The target was helicase A859L from Clostridium, and the chain shown here may be only one domain of it: MNNKNGTVYFILDTTANLVKIGFTRNLKKRFKQLETSNCNLKLIYIIDNCNMDSEWSLHNYFSLDRVKGEWFKYDIPIKEWIKRDKIKKEYFKKAKNVI
The binder was a nanobody, numbered sequentially along the chain shown, and it started from this sequence: QVQLVESGGGLVQAGDSLRLSCAASGRTSSRYIIGWFRQALGKEREFVAVINVNNGSTYYTDSVKGRFTISRDNAKNTVYLQMNSLKPEDTAVYYCARYDLIEPIMSFTESGFQYWGQGTQVTVSS

Predicted structure:
Amino acid sequence: MNNKNGTVYFILDTTANLVKIGFTRNLKKRFKQLETSNCNLKLIYIIDNCNMDSEWSLHNYFSLDRVKGEWFKYDIPIKEWIKRDKIKKEYFKKAKNVI
Amino acid sequence: QVQLVESGGGLVQAGDSLRLSCAASGRTSSRYIIGWFRQALGKEREFVAVINVNNGSTYYTDSVKGRFTISRDNAKNTVYLQMNSLKPEDTAVYYCARYDLIEPIMSFTESGFQYWGQGTQVTVSS
């Protein structure tokens, strides 16, 4: 069964200006593991309630910016998508609070 | 207008192979994915496999991995589902579906895809 109890994460390598789009069921542990070997990492976005379908879909949506493996250029397509996704979540949150 | 036409279904015995075709026409976007779904009698329509038509990337549900292969022929605007080692539990109506990549699709469910064919019946006898 594809349960949606995982998290898609966007992690920026600030030196390389690349974003890793990955999937985990334990974000705290995953980020700590990644930081052990690379101190230039910054968690810039997350999406909860995901599964592996979500990761595959995001990798394919951003495929034109792929550099290597799970790493993508941190450029306008990803930056603008994150902005749009944040705005969408804020609208749903505000609409729920006003009602 | 987007149109999808499935073909290649039929009655086969367990262990046999079949190849389904999904012929696509119409253009609404340059980037899209094509998926196969199936619906057994009395059950909900379920995801089987998907391909990105631009880069050939594929993804499969666990129950068909290693037995089914999704592929495409860009010159013919056709997506194929090669089904090997068929089992009685593969018996279903198989649907071709399309999703235009305006936004990422966050799960492969019936409600997520925009365009559908009429379906083709696959029956696997024991």
Every structure and every binding result described here was computed by a model; none was measured in a laboratory.

The first candidate carried two swaps in the starting design, Y59W in CDR2 and E103L in CDR3. Predicted affinity following the pair turned out lower, so the starting design remained the parent. In the parent, the binder's Tyr59 lay against the target's Met52, Asp53 and Trp56 and hydrogen-bonded to Asp53, while the binder's Glu103 hydrogen-bonded to target Trp81 and formed a salt bridge with target Arg84. The model could not place either new side chain with confidence. Leucine has no charge to offer Arg84, which probably hurt, but the pair cannot show how much each swap contributed.

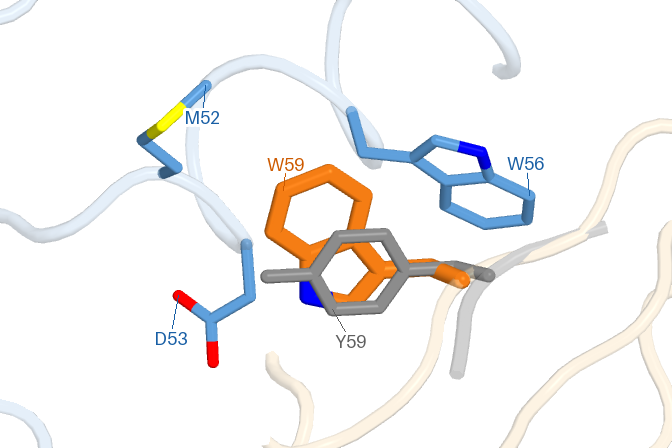
Close-up of Y59W, with the old side chain in gray, the new one in orange and target residues Met52, Asp53 and Trp56 in blue. In every panel, a dashed line is a polar contact in that particular model; the text goes by what most predictions agree on, which may be fewer bonds.

The second candidate paired R31F in CDR1 with P104F in CDR3. Its association with the target was predicted to be strongly disfavored relative to the parent, which stayed in place. Arg31 of the parent used its side chain to hydrogen-bond to the backbone of target Asn60 and Tyr61, and Pro104 sat against target Leu58, Tyr61 and Trp81. Neither phenylalanine was confidently positioned. Phenylalanine's side chain cannot hydrogen-bond as arginine's does, and it is much bulkier than proline's, so either swap may have done the damage.

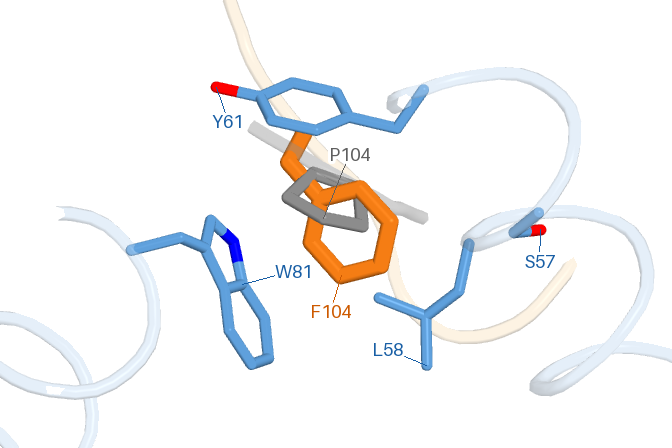
Close-up of P104F, with target residues Ser57, Leu58, Tyr61 and Trp81.

Next came P104T with I105V, neighbors in CDR3. What the two did to binding, according to the model, was weaken it greatly, and the parent was kept. Pro104 had been nestled among target Leu58, Tyr61 and Trp81; Ile105 had contributed a hydrogen bond from its own backbone to target Ser57. The new residues had no reliable placement. Ile to Val is a mild change, whereas threonine replaces a rigid, nonpolar ring with a flexible, partly polar side chain, so P104T is the likelier culprit, though this pair does not prove it.

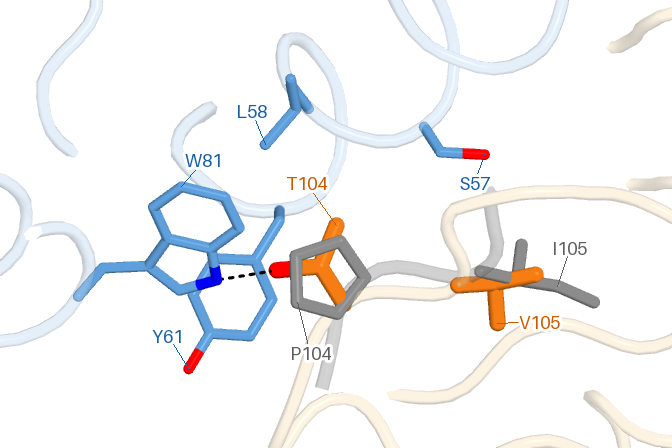
Close-up of P104T and I105V, with target residues Ser57, Leu58, Tyr61 and Trp81.

The following candidate changed a single residue, P104M. Predicted affinity turned out much lower, and the parent stood. With only one swap, the loss belonged to position 104 itself. Proline's contacts with target Leu58, Tyr61 and Trp81 gave way to a methionine that the model could not settle. Methionine is nonpolar too, so greasiness alone was evidently not enough; the compact, rigid shape of proline probably mattered.

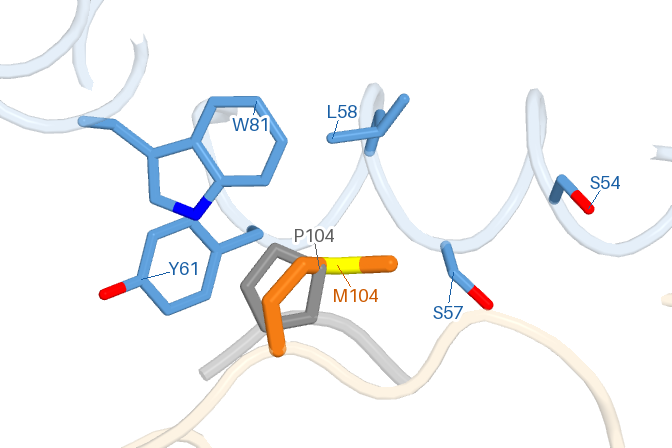
Close-up of P104M, with target residues Ser54, Ser57, Leu58, Tyr61 and Trp81.

Y59W then returned, this time alongside I105P in CDR3. Association with the target was predicted to be favored over the parent, and this candidate became the new parent. Trp59 kept its packing on target Met52 and Trp56 and its hydrogen bond to Asp53, though it no longer packed on Asp53. Pro105 kept the backbone hydrogen bond to target Ser57 and added packing against that same serine. The added packing is a plausible source of the gain, but the two swaps were not separated.

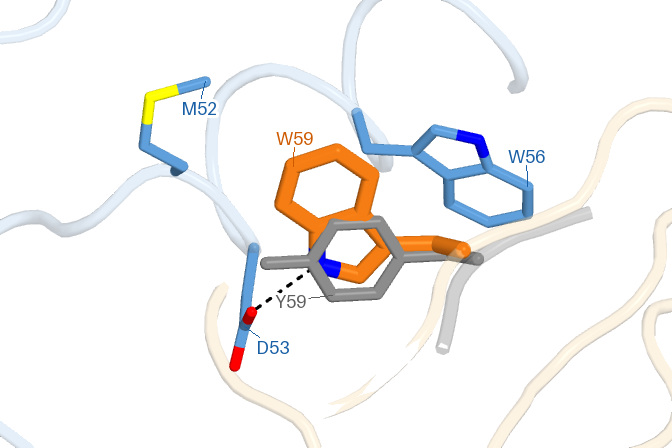
Close-up of Y59W, with target residues Met52, Asp53 and Trp56.

On this new parent, the next candidate combined I33L in CDR1 with E103I in CDR3. The model expected the pair to weaken binding severely, and the parent was retained. Ile33 had packed on target Trp56, and Glu103 had its hydrogen bond to target Trp81 and salt bridge with target Arg84. Neither replacement could be placed with confidence. Leucine is close to isoleucine in size and character, while isoleucine at 103 removes a negative charge facing Arg84, so E103I is the more likely cause.

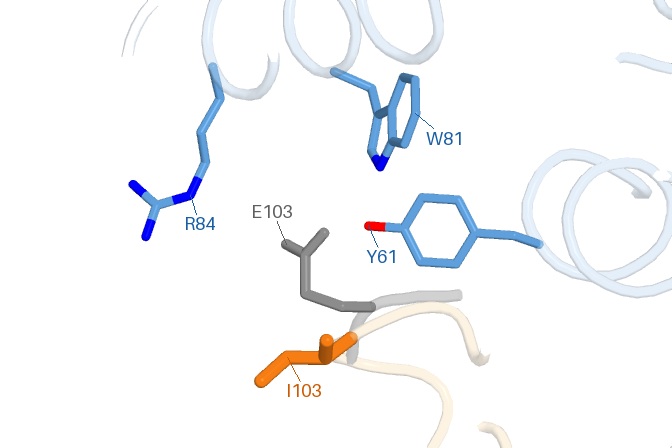
Close-up of E103I, with target residues Tyr61, Trp81 and Arg84.

F108D was tried alone, toward the far end of CDR3. Predicted affinity following the swap was much lower, and the parent did not change. Phe108 had packed on target Asp53 and Trp56; the aspartate had no trustworthy position. The swap exchanged an aromatic ring for a small negative charge beside a target residue that is itself negative, Asp53, and repulsion together with the lost ring would fit the result.

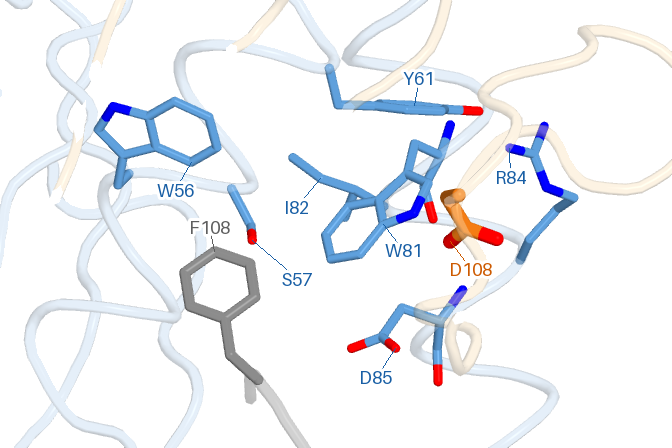
Close-up of F108D, laid onto the earlier design's pose, with target residues Trp56, Ser57, Tyr61, Trp81, Ile82, Arg84 and Asp85.

The same position was then given a neutral side chain, F108N. This candidate too was predicted to be strongly disfavored against the parent, which held. Again the contacts with target Asp53 and Trp56 were replaced by a residue the model left uncertain. Asparagine carries no charge, so repulsion cannot be the whole story at 108; losing the large aromatic surface is the simpler reading for both swaps.

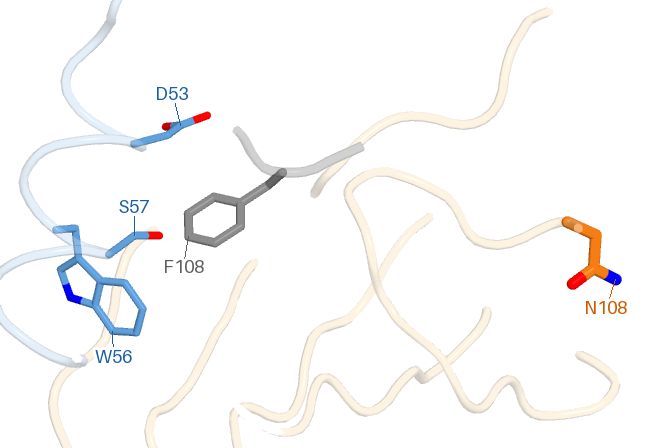
Close-up of F108N, laid onto the earlier design's pose, with target residues Asp53, Trp56 and Ser57.

Next, S57V in CDR2 was joined with L101V in CDR3. What they did to predicted binding was weaken it by a wide margin, so the parent was kept. The binder's Ser57 had hydrogen-bonded to target Trp56 and packed on it, while Leu101 had only grazed target Tyr61. Both valines lacked a dependable pose. Valine's side chain cannot form a hydrogen bond, which makes S57V the natural suspect, but L101V was never tested apart from it.

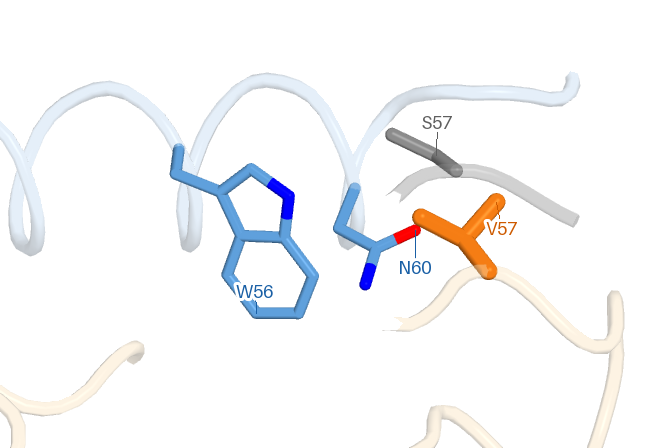
Close-up of S57V, with target residues Trp56 and Asn60.

R31Q, in CDR1, was made by itself. Predicted affinity turned out lower, and the parent remained. Arg31's side chain had hydrogen-bonded to the backbone of target Asn60 and Tyr61; Gln31 held no lasting contact with the target. Glutamine can hydrogen-bond, but it is shorter and uncharged, so it probably could not replace arginine's reach.

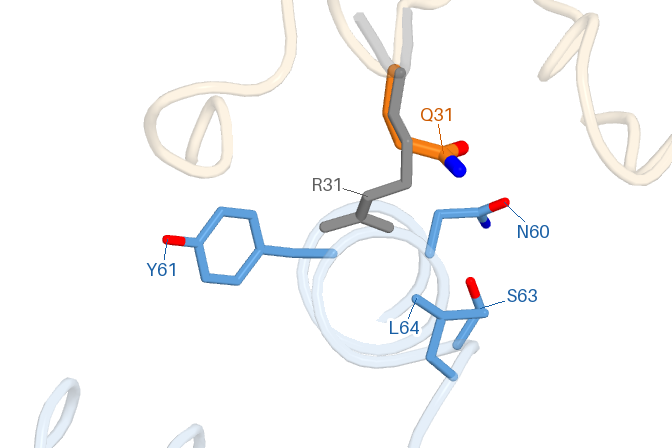
Close-up of R31Q, with target residues Asn60, Tyr61, Ser63 and Leu64.

The next candidate changed the parent's tryptophan in CDR2, W59D. Its association with the target was predicted to be far weaker than the parent's, and the parent stayed. Trp59 had packed on target Met52 and Trp56 and hydrogen-bonded to target Asp53, whereas the aspartate could not be modelled with confidence. As a single swap, this one put the loss squarely on position 59, where a broad aromatic ring gave way to a small acid near the acidic Asp53.

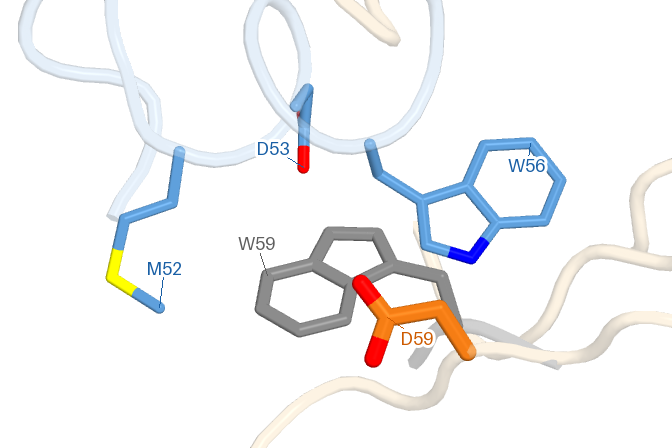
Close-up of W59D, with target residues Met52, Asp53 and Trp56.

P104T and P105A then changed both CDR3 prolines at once. The model had them weakening binding heavily, and the parent was left as it was. Pro104 had by now packed on target Ser57, Leu58, Tyr61 and Trp81, and Pro105 had its backbone hydrogen bond to, and packing on, target Ser57. Neither new residue was convincingly placed. Losing two rigid rings side by side probably loosened this stretch, though the share due to each remains open.

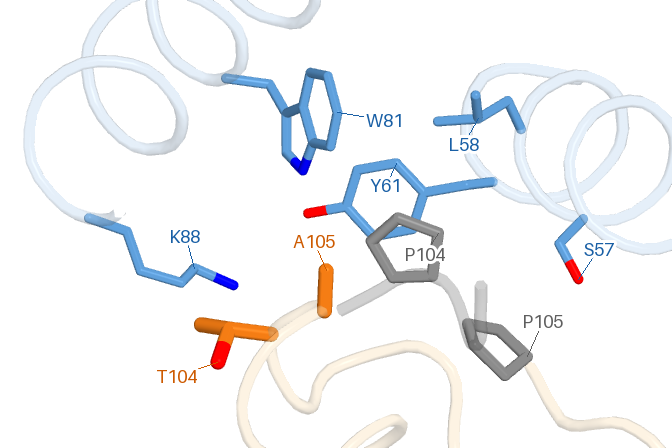
Close-up of P104T and P105A, laid onto the earlier design's pose, with target residues Ser57, Leu58, Tyr61, Trp81 and Lys88.

Two CDR3 swaps followed, P105E and F108W. Predicted affinity with both in place was much lower, so the parent carried on. Pro105's contacts with target Ser57 and Phe108's packing on target Asp53 and Trp56 were both replaced by side chains of doubtful position. Tryptophan is aromatic like phenylalanine but larger, and glutamate is charged and flexible where proline is neither; either change could account for the loss.

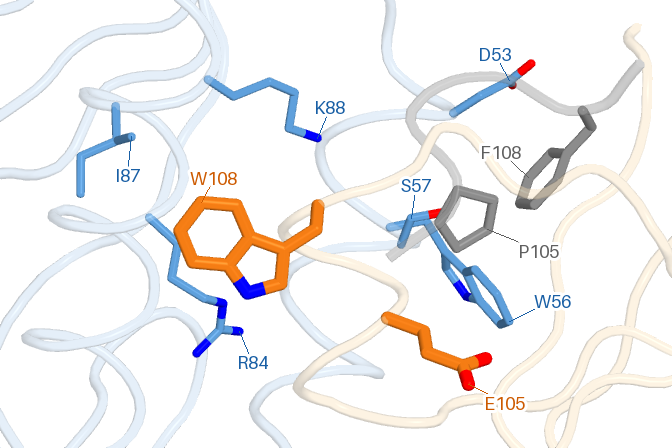
Close-up of F108W and P105E, laid onto the earlier design's pose, with target residues Asp53, Trp56, Ser57, Arg84, Ile87 and Lys88.

T58A, in CDR2, was a lone swap. The resulting candidate was predicted to be favored over its parent, and it took over as the new parent. The hydrogen bond from residue 58's backbone to target Trp56 survived, as it does not depend on the side chain. Elsewhere, the binder's Asn52 now packed on target Asn60 and Leu101 on target Tyr61, while Ile33 and Ser57 lost packing on target Trp56 and Asn55 lost its hydrogen bond to Asn60. With gains and losses so mixed, the contacts do not explain the improvement, but the threonine side chain was evidently dispensable.

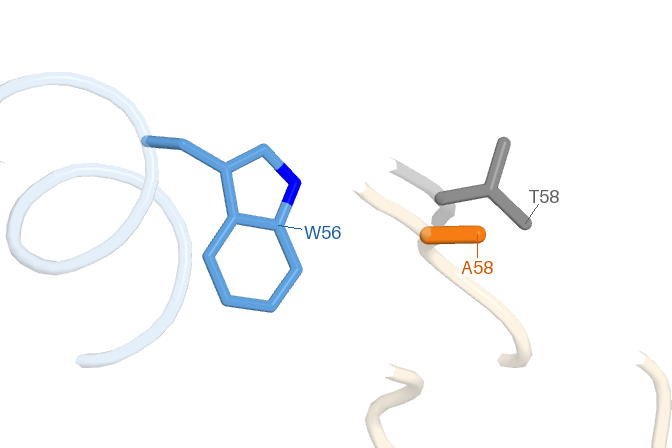
Close-up of T58A, with target residue Trp56.

From this parent came a candidate with E103V and S107G, both in CDR3. What the pair did to predicted binding was weaken it drastically, and the parent was kept. Glu103 had provided the hydrogen bond to target Trp81 and the salt bridge with target Arg84, while Ser107 had made only slight contact with target Lys4. The model was unsure of both new residues. Valine cannot pair with Arg84's charge, so E103V probably accounted for most of the loss, though the added freedom of a glycine could have contributed.

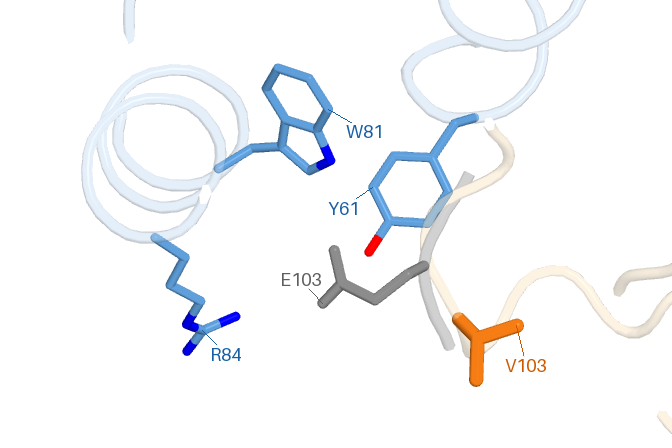
Close-up of E103V, with target residues Tyr61, Trp81 and Arg84.

Another pair put A58V in CDR2 together with L101G in CDR3. Predicted affinity came out lower, and the parent stayed. Val58 preserved the backbone hydrogen bond to target Trp56, but Gly101 had no steady contact where Leu101 had packed on target Tyr61. The missing leucine side chain is the visible loss, though the bulkier valine could also have played a part.

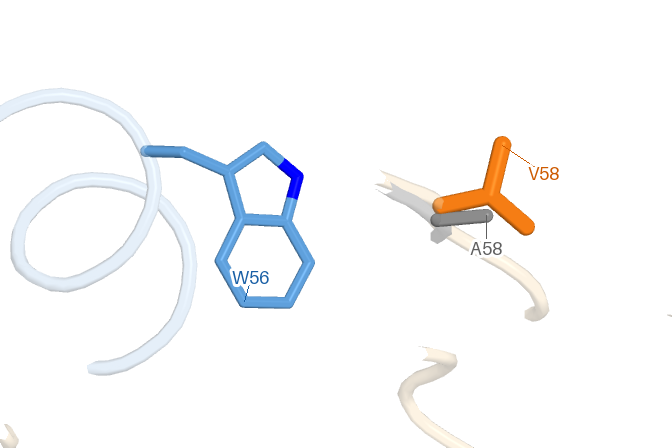
Close-up of A58V, with target residue Trp56.

L101F and M106Y, both in CDR3, brought in two aromatic residues. The candidate was predicted to be disfavored relative to the parent, which was retained. Phe101 packed on target Asn60 as well as Tyr61. Tyr106 kept the packing on target Ile47 and the backbone hydrogen bond to Ser54, gave up packing on Ser54 and Leu58, and gained contact with Trp81 and a hydrogen bond to Asp85. The binder's Ile33 and Asn52 also packed on target Trp56. On paper, that looked like an ample interface, so the contacts do not account for the loss.

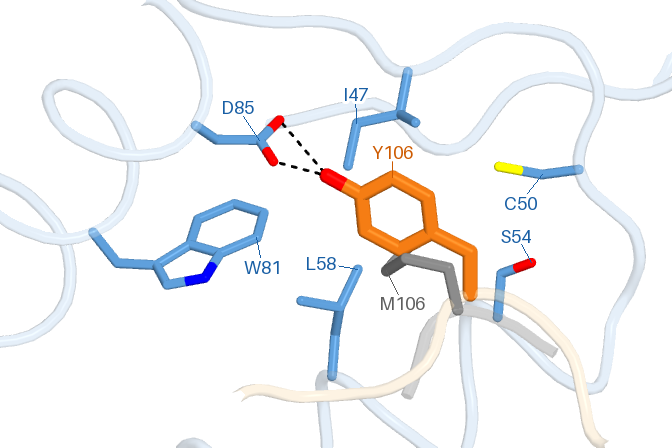
Close-up of M106Y, with target residues Ile47, Cys50, Ser54, Leu58, Trp81 and Asp85.

E103D was then combined with G112E, again within CDR3. The model expected the pair to strengthen binding, and the candidate became the parent. Asp103 kept the salt bridge with target Arg84 but not the hydrogen bond to target Trp81, and Met106 no longer packed on target Ser54. Residue 112 had no steady contact with the target before or after. Retaining the negative charge at 103 probably kept that swap tolerable, but nothing in the contacts explains why the pair did better.

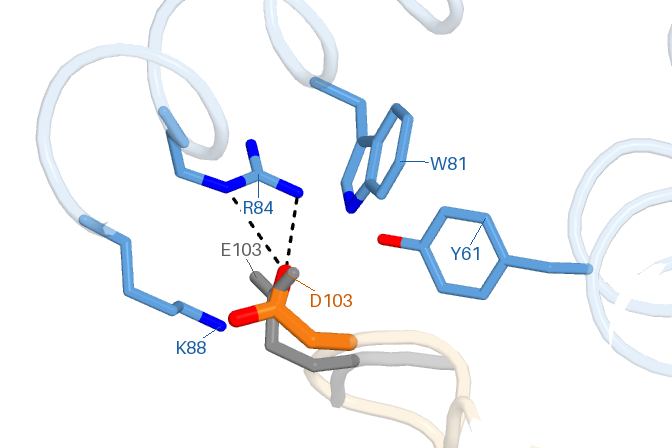
Close-up of E103D, with target residues Tyr61, Trp81, Arg84 and Lys88.

V50R in CDR2 was tried with P104T in CDR3. Predicted affinity following these swaps was much lower, and the parent was unchanged. Val50 had packed on target Trp56, and Pro104 on target Leu58, Tyr61 and Trp81; neither replacement was placed with confidence. Arginine is long and charged where valine is small and nonpolar, and threonine again lacked proline's rigid ring, so both swaps are plausible contributors.

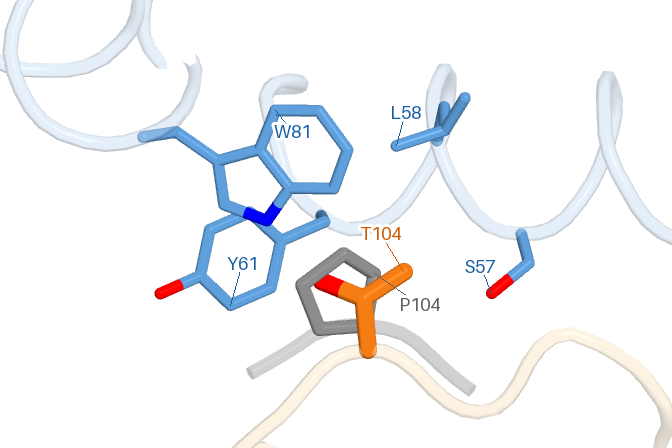
Close-up of P104T, with target residues Ser57, Leu58, Tyr61 and Trp81.

The best design overall was therefore the candidate that introduced E103D and G112E, which also carried Y59W, I105P and T58A. It was predicted to bind far better than the starting design, and its modelled interface was confident. Its sequence was: QVQLVESGGGLVQAGDSLRLSCAASGRTSSRYIIGWFRQALGKEREFVAVINVNNGSAWYTDSVKGRFTISRDNAKNTVYLQMNSLKPEDTAVYYCARYDLIDPPMSFTESEFQYWGQGTQVTVSS

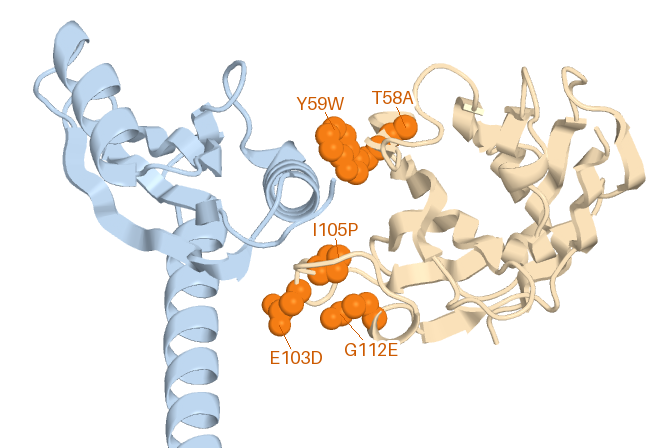
The whole final complex, with the target in pale blue, the binder in pale orange and the side chains that differ from the start as orange spheres.

Taken together, the predictions favor a binder that surrounds target Trp56 and reaches across to Tyr61, Trp81 and Arg84. Position 59 called for a large aromatic residue: tryptophan served well beside Pro105, and aspartate alone was very costly. Position 108 favored phenylalanine, since aspartate and asparagine each failed on their own; tryptophan also fared badly, but only alongside P105E. Position 104 favored proline most clearly. Methionine alone was heavily penalized, and threonine and phenylalanine did poorly in every pairing.

At 103, the predictions favor an acid facing Arg84. Leucine, isoleucine and valine all appeared in losing candidates and aspartate in a winning one, though always with a partner swap. Arginine at 31 was worth keeping for its hydrogen bonding to the target's backbone. Proline at 105 looked favorable, with some doubt, because it was never tested alone. At 58, a small alanine was enough, as the useful hydrogen bond came from the backbone.

Other advice is more tentative. Serine at 57, a small nonpolar residue at 50 and leucine at 101 are sensible to keep, but their swaps were tested only in pairs. Asn52 and Ile102 made contacts in the final model and were never varied. The things to avoid are acids close to target Asp53, greasy replacements for the acid facing Arg84, and flexible or bulky substitutes for Pro104. The M106Y pairing adds a caution: a longer list of modelled contacts did not guarantee stronger predicted binding.